Engineer: The site on this helix-turn-helix target is a helical surface where aromatic and aliphatic side chains lie among charged ones. How does a binder cover the greasy parts while accommodating the charges? We start from an 80-residue minibinder.

Target: MSNVSRIHSNKTPQRIHYIPEWAETRHLKQVNIVEELNVDKGLVSKWFKGTLPKPEYLEKLAALFGTDVQGLFREPHDDWLAKFFRDKTEEQKDRAISMLKLFFDQQGNGTGTDGK

Starting binder: SSPASRELYRLLLMFQRRLAAAGGRAEAVLRQLAMAILPLGPSPEEAARLVYMASYGSPDAERYAREFKRVYREVRRELQ

Folding the sequences together gives this model.
């Protein structure tokens, strides 16, 4: 639940980067980032909890996500995938969903009861 | 984003896993995906990008995207 009252205080810094959101848009789990950057998993975990990466890691993360370092400090609101889906009607999306589910059902015979 | 967008995205990710496991059946999987996303009306470039993004982290992501671009063009021609 978002609550924005009095967020900009001098006391405890909160996360100012959007690395977790960028990772989500790129379908990268923390383990994938550990592997791609060859860094300690504890370090990546701290980044996701809000620790600011050192500049060398900011450069590597930006490259990994296909953006620049400044992009890491903005929401991926302009992310291409989000924009692509935003321009589609609900009917278009529902039809694609139905087709994908049909193909999955053909492949996954006996996969639980479909919600009829 | 909307519930439909989230569900569609989840299903695209599941298709990527099938593609990665398909071996010699990769083209059949790509044709199924092409037919399924045709109602969304992507250009071939957009279709390729969808697969690339869904295959992110795979060493084969660029190859899948290139092959899907070709397959999607063929399916689009056949059904239009």
């Amino acid at each position: 639940m978002s609550n924005v009252s009095r967020i900009h205080s001098n006391k405890t810094p909160q996360r100012i980067h959007y690395i977790p959101e960028w990772a989500e848009t790129r379908h990268l789990k923390q383990v994938n980032i550990v592997e791609e950057l060859n860094v300690d998993k504890g370090l990546v975990s701290k980044w996701f909890k809000g620790t600011l990466p050192k500049p060398e890691y900011l450069e590597k993360l930006a490259a990994l996500f296909g953006t620049d370092v400044q992009g890491l400090f903005r929401e991926p609101h302009d992310d291409w995938l989000a924009k692509f889906f935003r321009d589609k009607t609900e009917e278009q999306k529902d039809r694609a969903i139905s087709m994908l589910k049909l193909f999955f059902d053909q492949q996954g015979n006996g996969t639980g009861t479909d919600g009829k | 984003s909307s519930p439909a967008s989230r569900e569609l995205y989840r299903l695209l990710l599941m298709f990527q896993r099938r593609l990665a496991a398909a071996g010699g059946r990769a083209e059949a999987v790509l044709r199924q995906l092409a037919m399924a996303i045709l109602p969304l009306g992507p250009s071939p470039e957009e279709a390729a990008r969808l697969v690339y993004m869904a295959s992110y982290g795979s060493p084969d992501a660029e190859r899948y995207a290139r092959e899907f671009k070709r397959v999607y063009r063929e399916v689009r021609r056949e059904l239009q």

Analyst: All structures and binding effects here are model predictions, not experimental findings. The starting binder is the current lead until a design improves on it.

Engineer: How does a binder with Tyr9→Ser and Pro42→Val stack up against it?

Analyst: Behind it on predicted binding. In the binder's first helix, Tyr9 rests against target Leu81 and Phe85, whereas serine meets Asp78 instead. Loop position 42 touches target Phe84 either way. The pose shifts, and binder Leu40 loses its backbone hydrogen bond to target Lys88. Reduced hydrophobic cover may be the cost, but either mutation could be responsible.

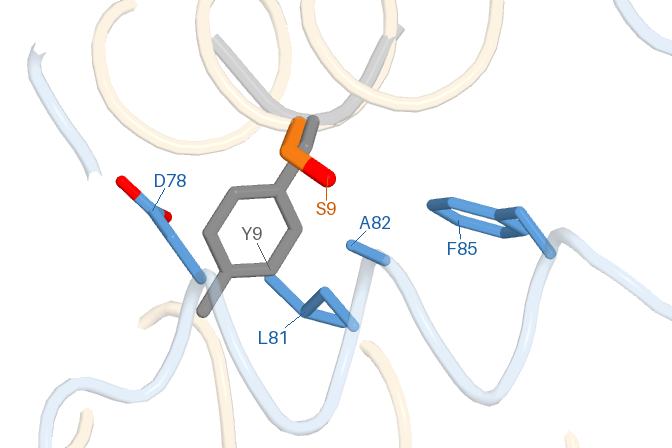
Tyr9→Ser with target Asp78, Leu81, Ala82 and Phe85, the old binder overlaid on the new pose (old side chain gray, new orange, target residues blue). Dashes in these pictures mark polar contacts in a single prediction; the text follows the consensus of the predictions, so the two can differ.

Engineer: Is the design with Leu40→Asp and Arg49→Met a stronger binder?

Analyst: No, it is predicted to be far weaker. Leu40, in the binder's second helix, nestles among target Phe84, Lys88, Gln92, Lys93 and Ala96, while Arg49 in its third helix lies against target Trp80. No reliable pose emerges for the variant. Burying aspartate's charge is plausibly costly, though the mutations are not separated.

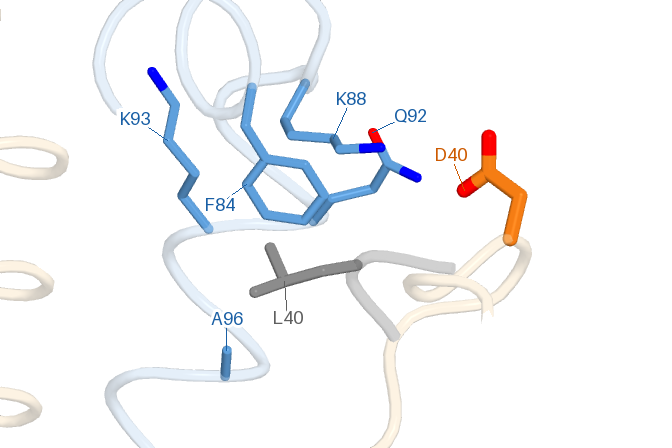
Leu40→Asp overlaid on the earlier pose, with target Phe84, Lys88, Gln92, Lys93 and Ala96.

Engineer: Could Ser2→Arg with Pro39→Thr give the binder a tighter hold?

Analyst: No, a looser hold is expected. Ser2, in the binder's opening loop, hydrogen-bonds to target Glu90 and Lys93. Second-helix Pro39 touches target Arg95 and makes a backbone hydrogen bond to Gln92. The variant's placement is uncertain, so I cannot say which contacts survive.

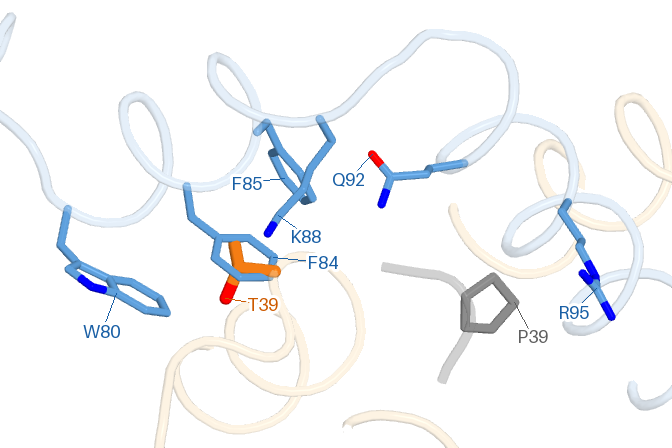
Pro39→Thr overlaid on the earlier pose, with target Trp80, Phe84, Phe85, Lys88, Gln92 and Arg95.

Engineer: What is the net effect of Ala36→Leu alone?

Analyst: A large loss in computed binding. Ala36, in the binder's second helix, fits against target Met99, Leu100 and Phe103. Leucine suits those neighbours chemically, so I suspect there is too little room for it, although there is no dependable pose to show a clash.

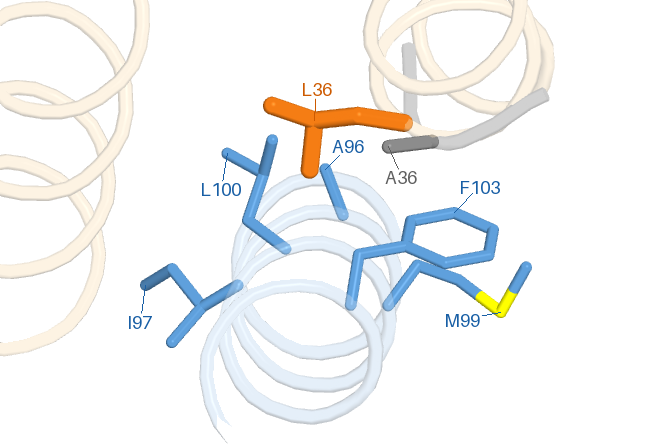
Ala36→Leu overlaid on the earlier pose, with target Ala96, Ile97, Met99, Leu100 and Phe103.

Engineer: How would you rate Phe15→Glu?

Analyst: Very harmful, most likely, going by the prediction. Phe15 projects from the binder's first helix onto target Leu100, Phe103 and Phe104. The new arrangement is unresolved, but a carboxylate that prefers water is probably a poor substitute for an aromatic ring on so oily a patch.

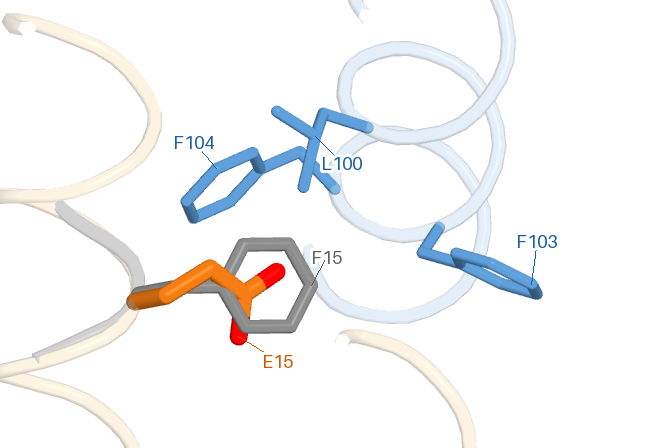
Phe15→Glu overlaid on the earlier pose, with target Leu100, Phe103 and Phe104.

Engineer: True or false: Ser5→Tyr with Gln32→Ala would favor binding.

Analyst: False; the pair is predicted to disfavor it. Ser5 in the binder's first helix touches target Phe85 and hydrogen-bonds to Lys93, and Gln32 in its second helix leans on target Phe103. Tyrosine may crowd its site, or alanine may fall short of its partner. Without a trustworthy pose, both remain guesses.

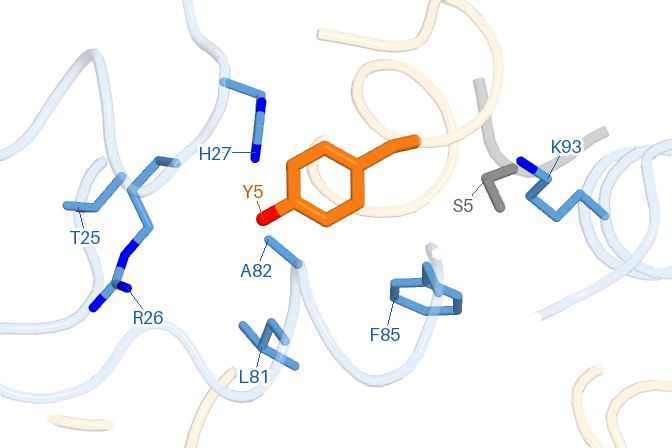
Ser5→Tyr with target Thr25, Arg26, His27, Leu81, Ala82, Phe85 and Lys93.

Engineer: How does Arg18→Gln plus Tyr56→Arg compare with the current lead?

Analyst: Roughly level in modelled binding, so neither is kept. First-helix Arg18 contacts target Phe104 and Gln107, while glutamine contacts Phe103 and Phe104. The binder's loop residue Tyr56 has no steady partner, but arginine forms salt bridges with target Glu75 and Asp78 and touches His77. Binder Met53 also gains target His77, while binder Met35 loses target Phe103. The gains and losses may cancel.

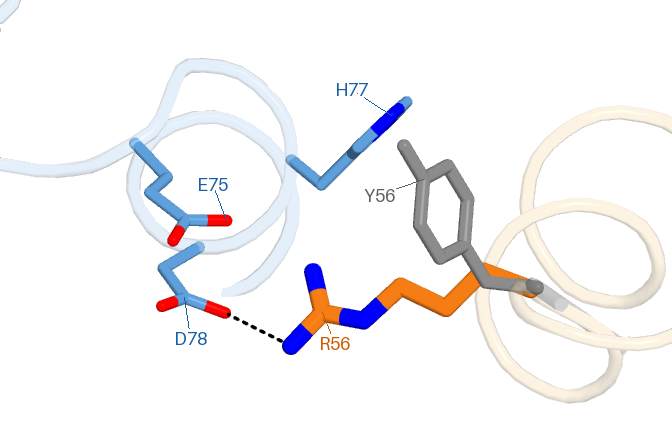
Tyr56→Arg with target Glu75, His77 and Asp78, the old binder overlaid on the new pose.

Engineer: Does Met35→Ile make a stronger binder?

Analyst: No, it is expected to bind about as well. Met35 in the binder's second helix reaches target Phe103, whereas the shorter, branched isoleucine only grazes Met99. Binder Arg18 gains a hydrogen bond to target Gln107, which may compensate, or the methionine contact may simply matter little.

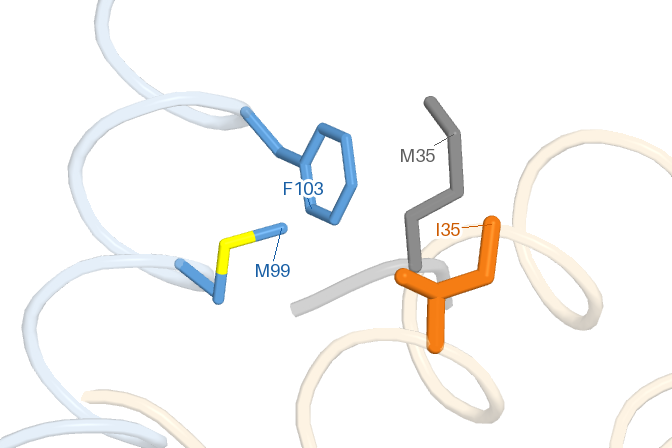
Met35→Ile with target Met99 and Phe103.

Engineer: Could Pro39→Gly tighten the hold?

Analyst: No, the predicted hold is far looser, and the binder cannot be placed with confidence. Glycine removes the ring that meets target Arg95 and frees the backbone that bonds to Gln92. Since the threonine-containing design also falls behind, proline's rigidity may help shape this part of the binder's second helix.

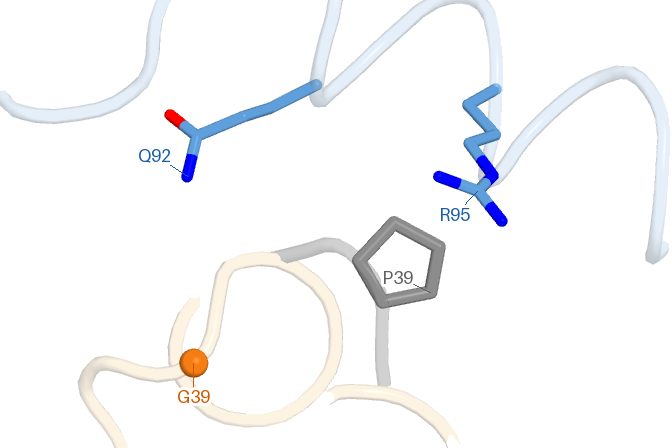
Pro39→Gly overlaid on the earlier pose, with target Gln92 and Arg95.

Engineer: What does Ala54→Leu do on balance?

Analyst: It gives a net gain in predicted binding and becomes the current lead. In this comparison, neither side chain at this third-helix position steadily touches the target. Elsewhere, binder Leu12 picks up target Leu100, and binder Ser5 loses target Phe85. The contacts do not clearly explain the gain; leucine might help settle the binder's own helices.

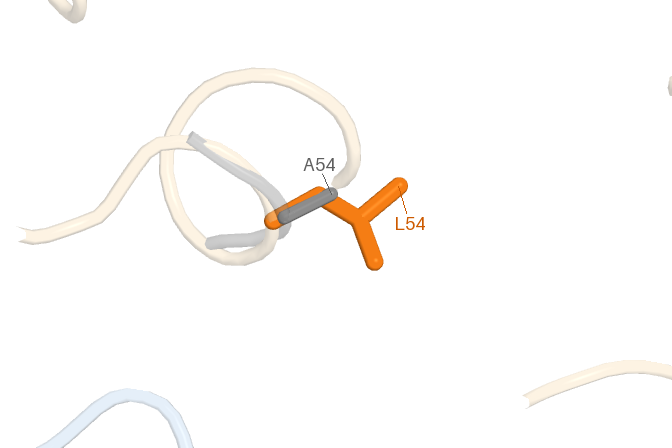
Ala54→Leu, the old binder overlaid on the new pose, with no target residue close enough to draw.

Engineer: Rate adding Tyr9→Leu and Gln16→Met to that.

Analyst: Beneficial, most likely: computed binding improves, and both first-helix mutations are carried forward. In the Leu54 design, binder Tyr9 touches target Arg26, Leu28, Leu81 and Phe85 and hydrogen-bonds to the backbone of Leu64. Leucine keeps only Phe85. Binder position 16 has no lasting target contact before or after. Binder Glu46 also loses target Trp80, and binder Tyr56 loses target Thr67 and Asp68. These losses leave the improvement unexplained, and neither mutation can take sole credit.

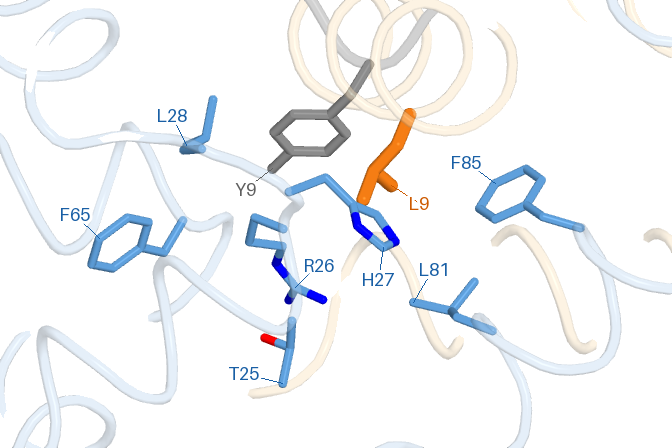
Tyr9→Leu with target Thr25, Arg26, His27, Leu28, Phe65, Leu81 and Phe85.

Engineer: True or false: relative to the current lead, Leu13→Arg would favor binding.

Analyst: True, as modelled, and it joins the current lead. Leu13 in the binder's first helix has no stable partner on the target, while arginine forms a salt bridge with target Asp78. Its long, positive side chain appears to add an attraction without disturbing the existing packing.

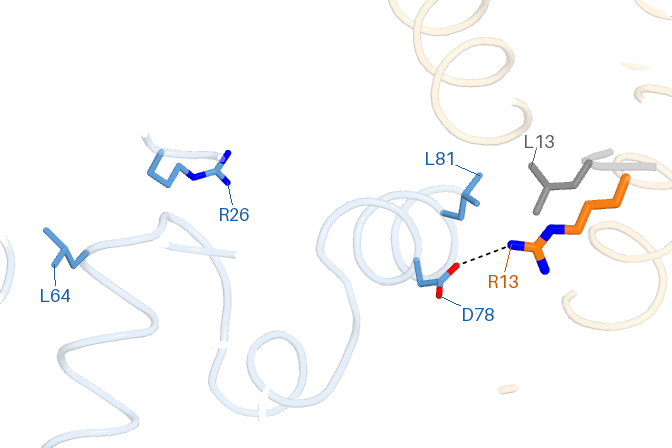
Leu13→Arg with target Arg26, Leu64, Asp78 and Leu81.

Engineer: Where does Leu9→Ile stand against that design?

Analyst: Roughly level in the predictions, so leucine stays. Isoleucine keeps target Phe85 and adds Leu81, and binder Leu50 also reaches target Phe85. These equally sized hydrophobic side chains seem to serve about equally well, despite the extra contacts.

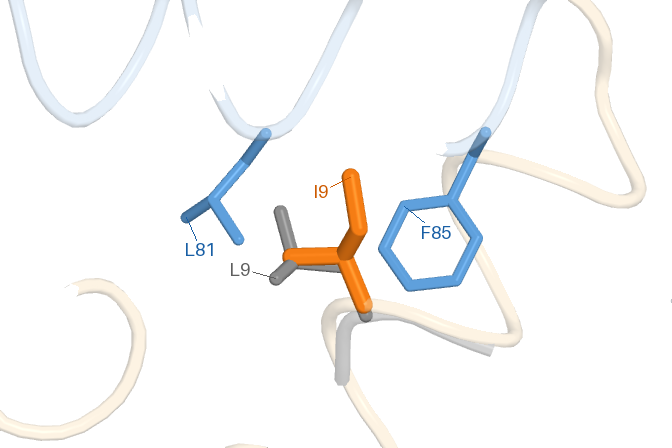
Leu9→Ile with target Leu81 and Phe85.

Engineer: Is the Met14→Arg design a stronger binder?

Analyst: No, its computed binding is about the same, and methionine stays. From the binder's first helix, both residues lie against target Phe104. Arginine's hydrocarbon stem may stand in for methionine while its charged tip remains in water.

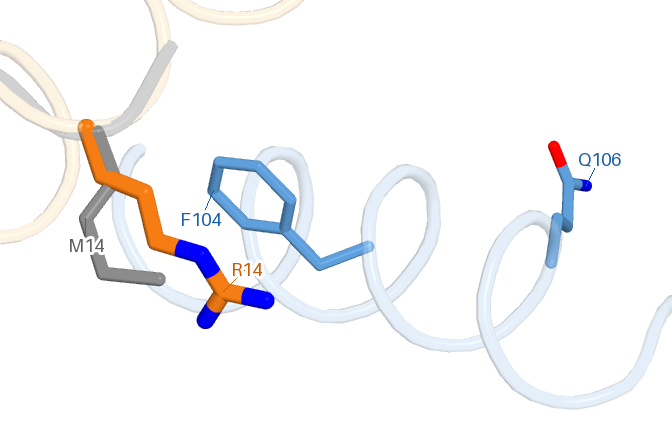
Met14→Arg with target Phe104 and Gln106.

Engineer: Might Leu40→Met with Leu54→Pro grip the target more tightly?

Analyst: No, the modelled grip is much looser. At binder position 40, methionine keeps target Lys88, Gln92 and Ala96 and gains Phe85, but loses Lys93 and the backbone hydrogen bond to Lys88. Binder Leu54 touches target Leu81 in the current lead, and proline gives that up. Binder Leu12 also loses target Leu100, although new contacts form elsewhere with target Trp80, Leu81 and Met99. Proline may disrupt the third helix, but its effect is not isolated.

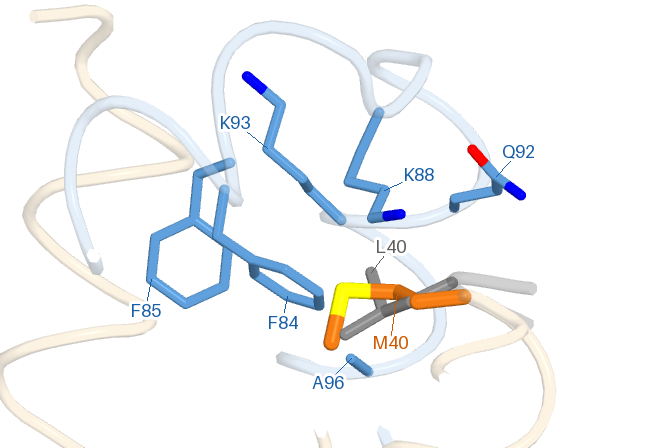
Leu40→Met with target Phe84, Phe85, Lys88, Gln92, Lys93 and Ala96.

Engineer: What is the net effect of Ser2→Gln with Leu9→Val?

Analyst: A net loss in expected binding. Binder Ser2 hydrogen-bonds to target Lys93, whereas glutamine finds no steady partner. Valine still meets target Phe85, as leucine does, and binder Leu50 gains that contact too. The missing hydrogen bond could explain the loss, as could valine's smaller size and weaker preference for helices.

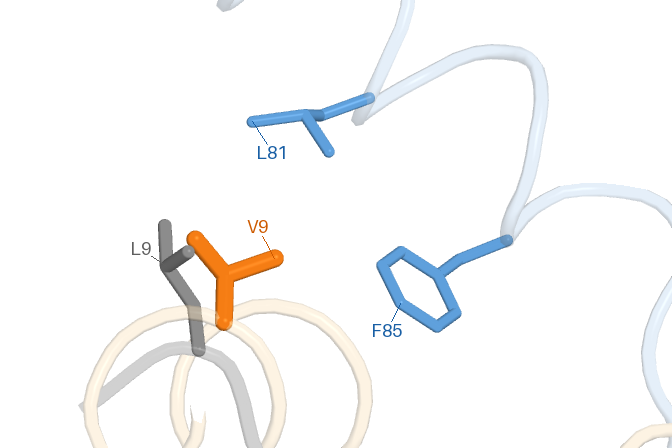
Leu9→Val with target Leu81 and Phe85.

Engineer: How do you rate Tyr56→Arg by itself on the current lead?

Analyst: Most likely harmful, as predicted binding falls. Here binder Tyr56 rests on target His77, and arginine trades that contact for salt bridges with Glu75 and Asp78. In the earlier, level design, which also carries Arg18→Gln, arginine has no steady tyrosine contact to displace. Now it does, and with binder Arg13 already paired to target Asp78, another positive charge may offer little in return.

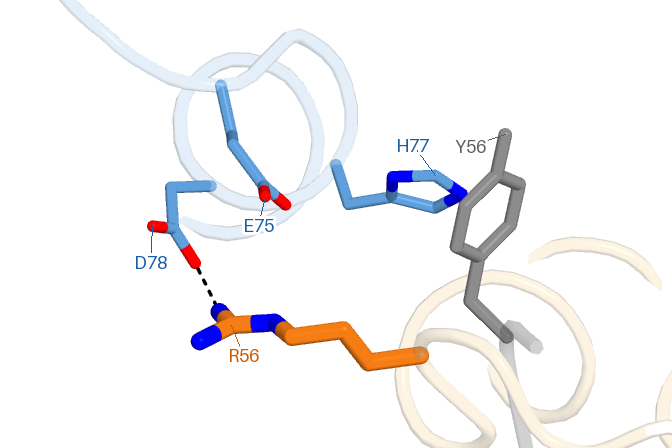
Tyr56→Arg with target Glu75, His77 and Asp78.

Engineer: Which design is best overall?

Analyst: The one carrying Ala54→Leu, Tyr9→Leu, Gln16→Met and Leu13→Arg. It is predicted to bind far better than the start, and its interface is modelled with confidence.

Final binder: SSPASRELLRLLRMFMRRLAAAGGRAEAVLRQLAMAILPLGPSPEEAARLVYMLSYGSPDAERYAREFKRVYREVRRELQ

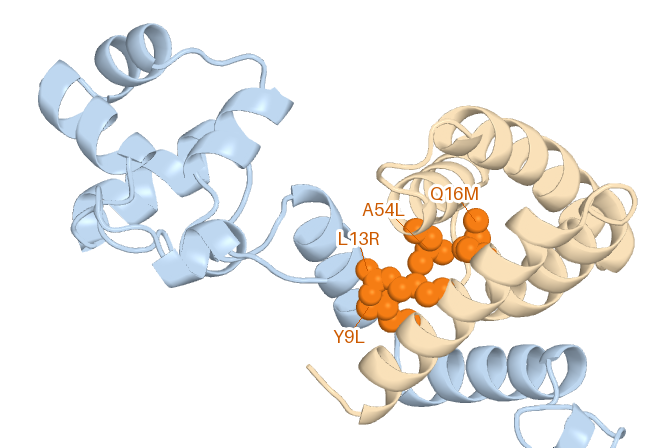
The final complex, with the target pale blue, the binder pale orange and side chains that differ from the start as orange spheres.

Engineer: So what does this target want from a binder?

Analyst: The predictions favor a hydrophobic face bordered by matched polar groups. On the binder's first helix, Leu8, Leu11, Leu12 and aromatic Phe15 cover the target from Phe85 through Ile97 and Leu100 to Phe104, with leucine or isoleucine suiting binder position 9. Around that face, the binder's small Ser2 and Ser5 hydrogen-bond to target Lys93, while its Glu7 and Arg13 pair with target Lys101 and Asp78, respectively.

On the second helix, they favor small Ala36, rigid Pro39 and nonpolar Leu40. On the third, Leu50, Met53 and Leu54 cover the region around target Trp80, Leu81 and Phe84, with leucine preferred to alanine at 54. Binder positions 14 and 35 tolerate the substitutions examined.

The predictions argue against a negative charge at binder position 15, extra bulk at 36, glycine at 39, and arginine at 56 in the final design. Aspartate at 40, proline at 54 and larger replacements for Ser2 or Ser5 also look risky, though that evidence comes only from paired mutations.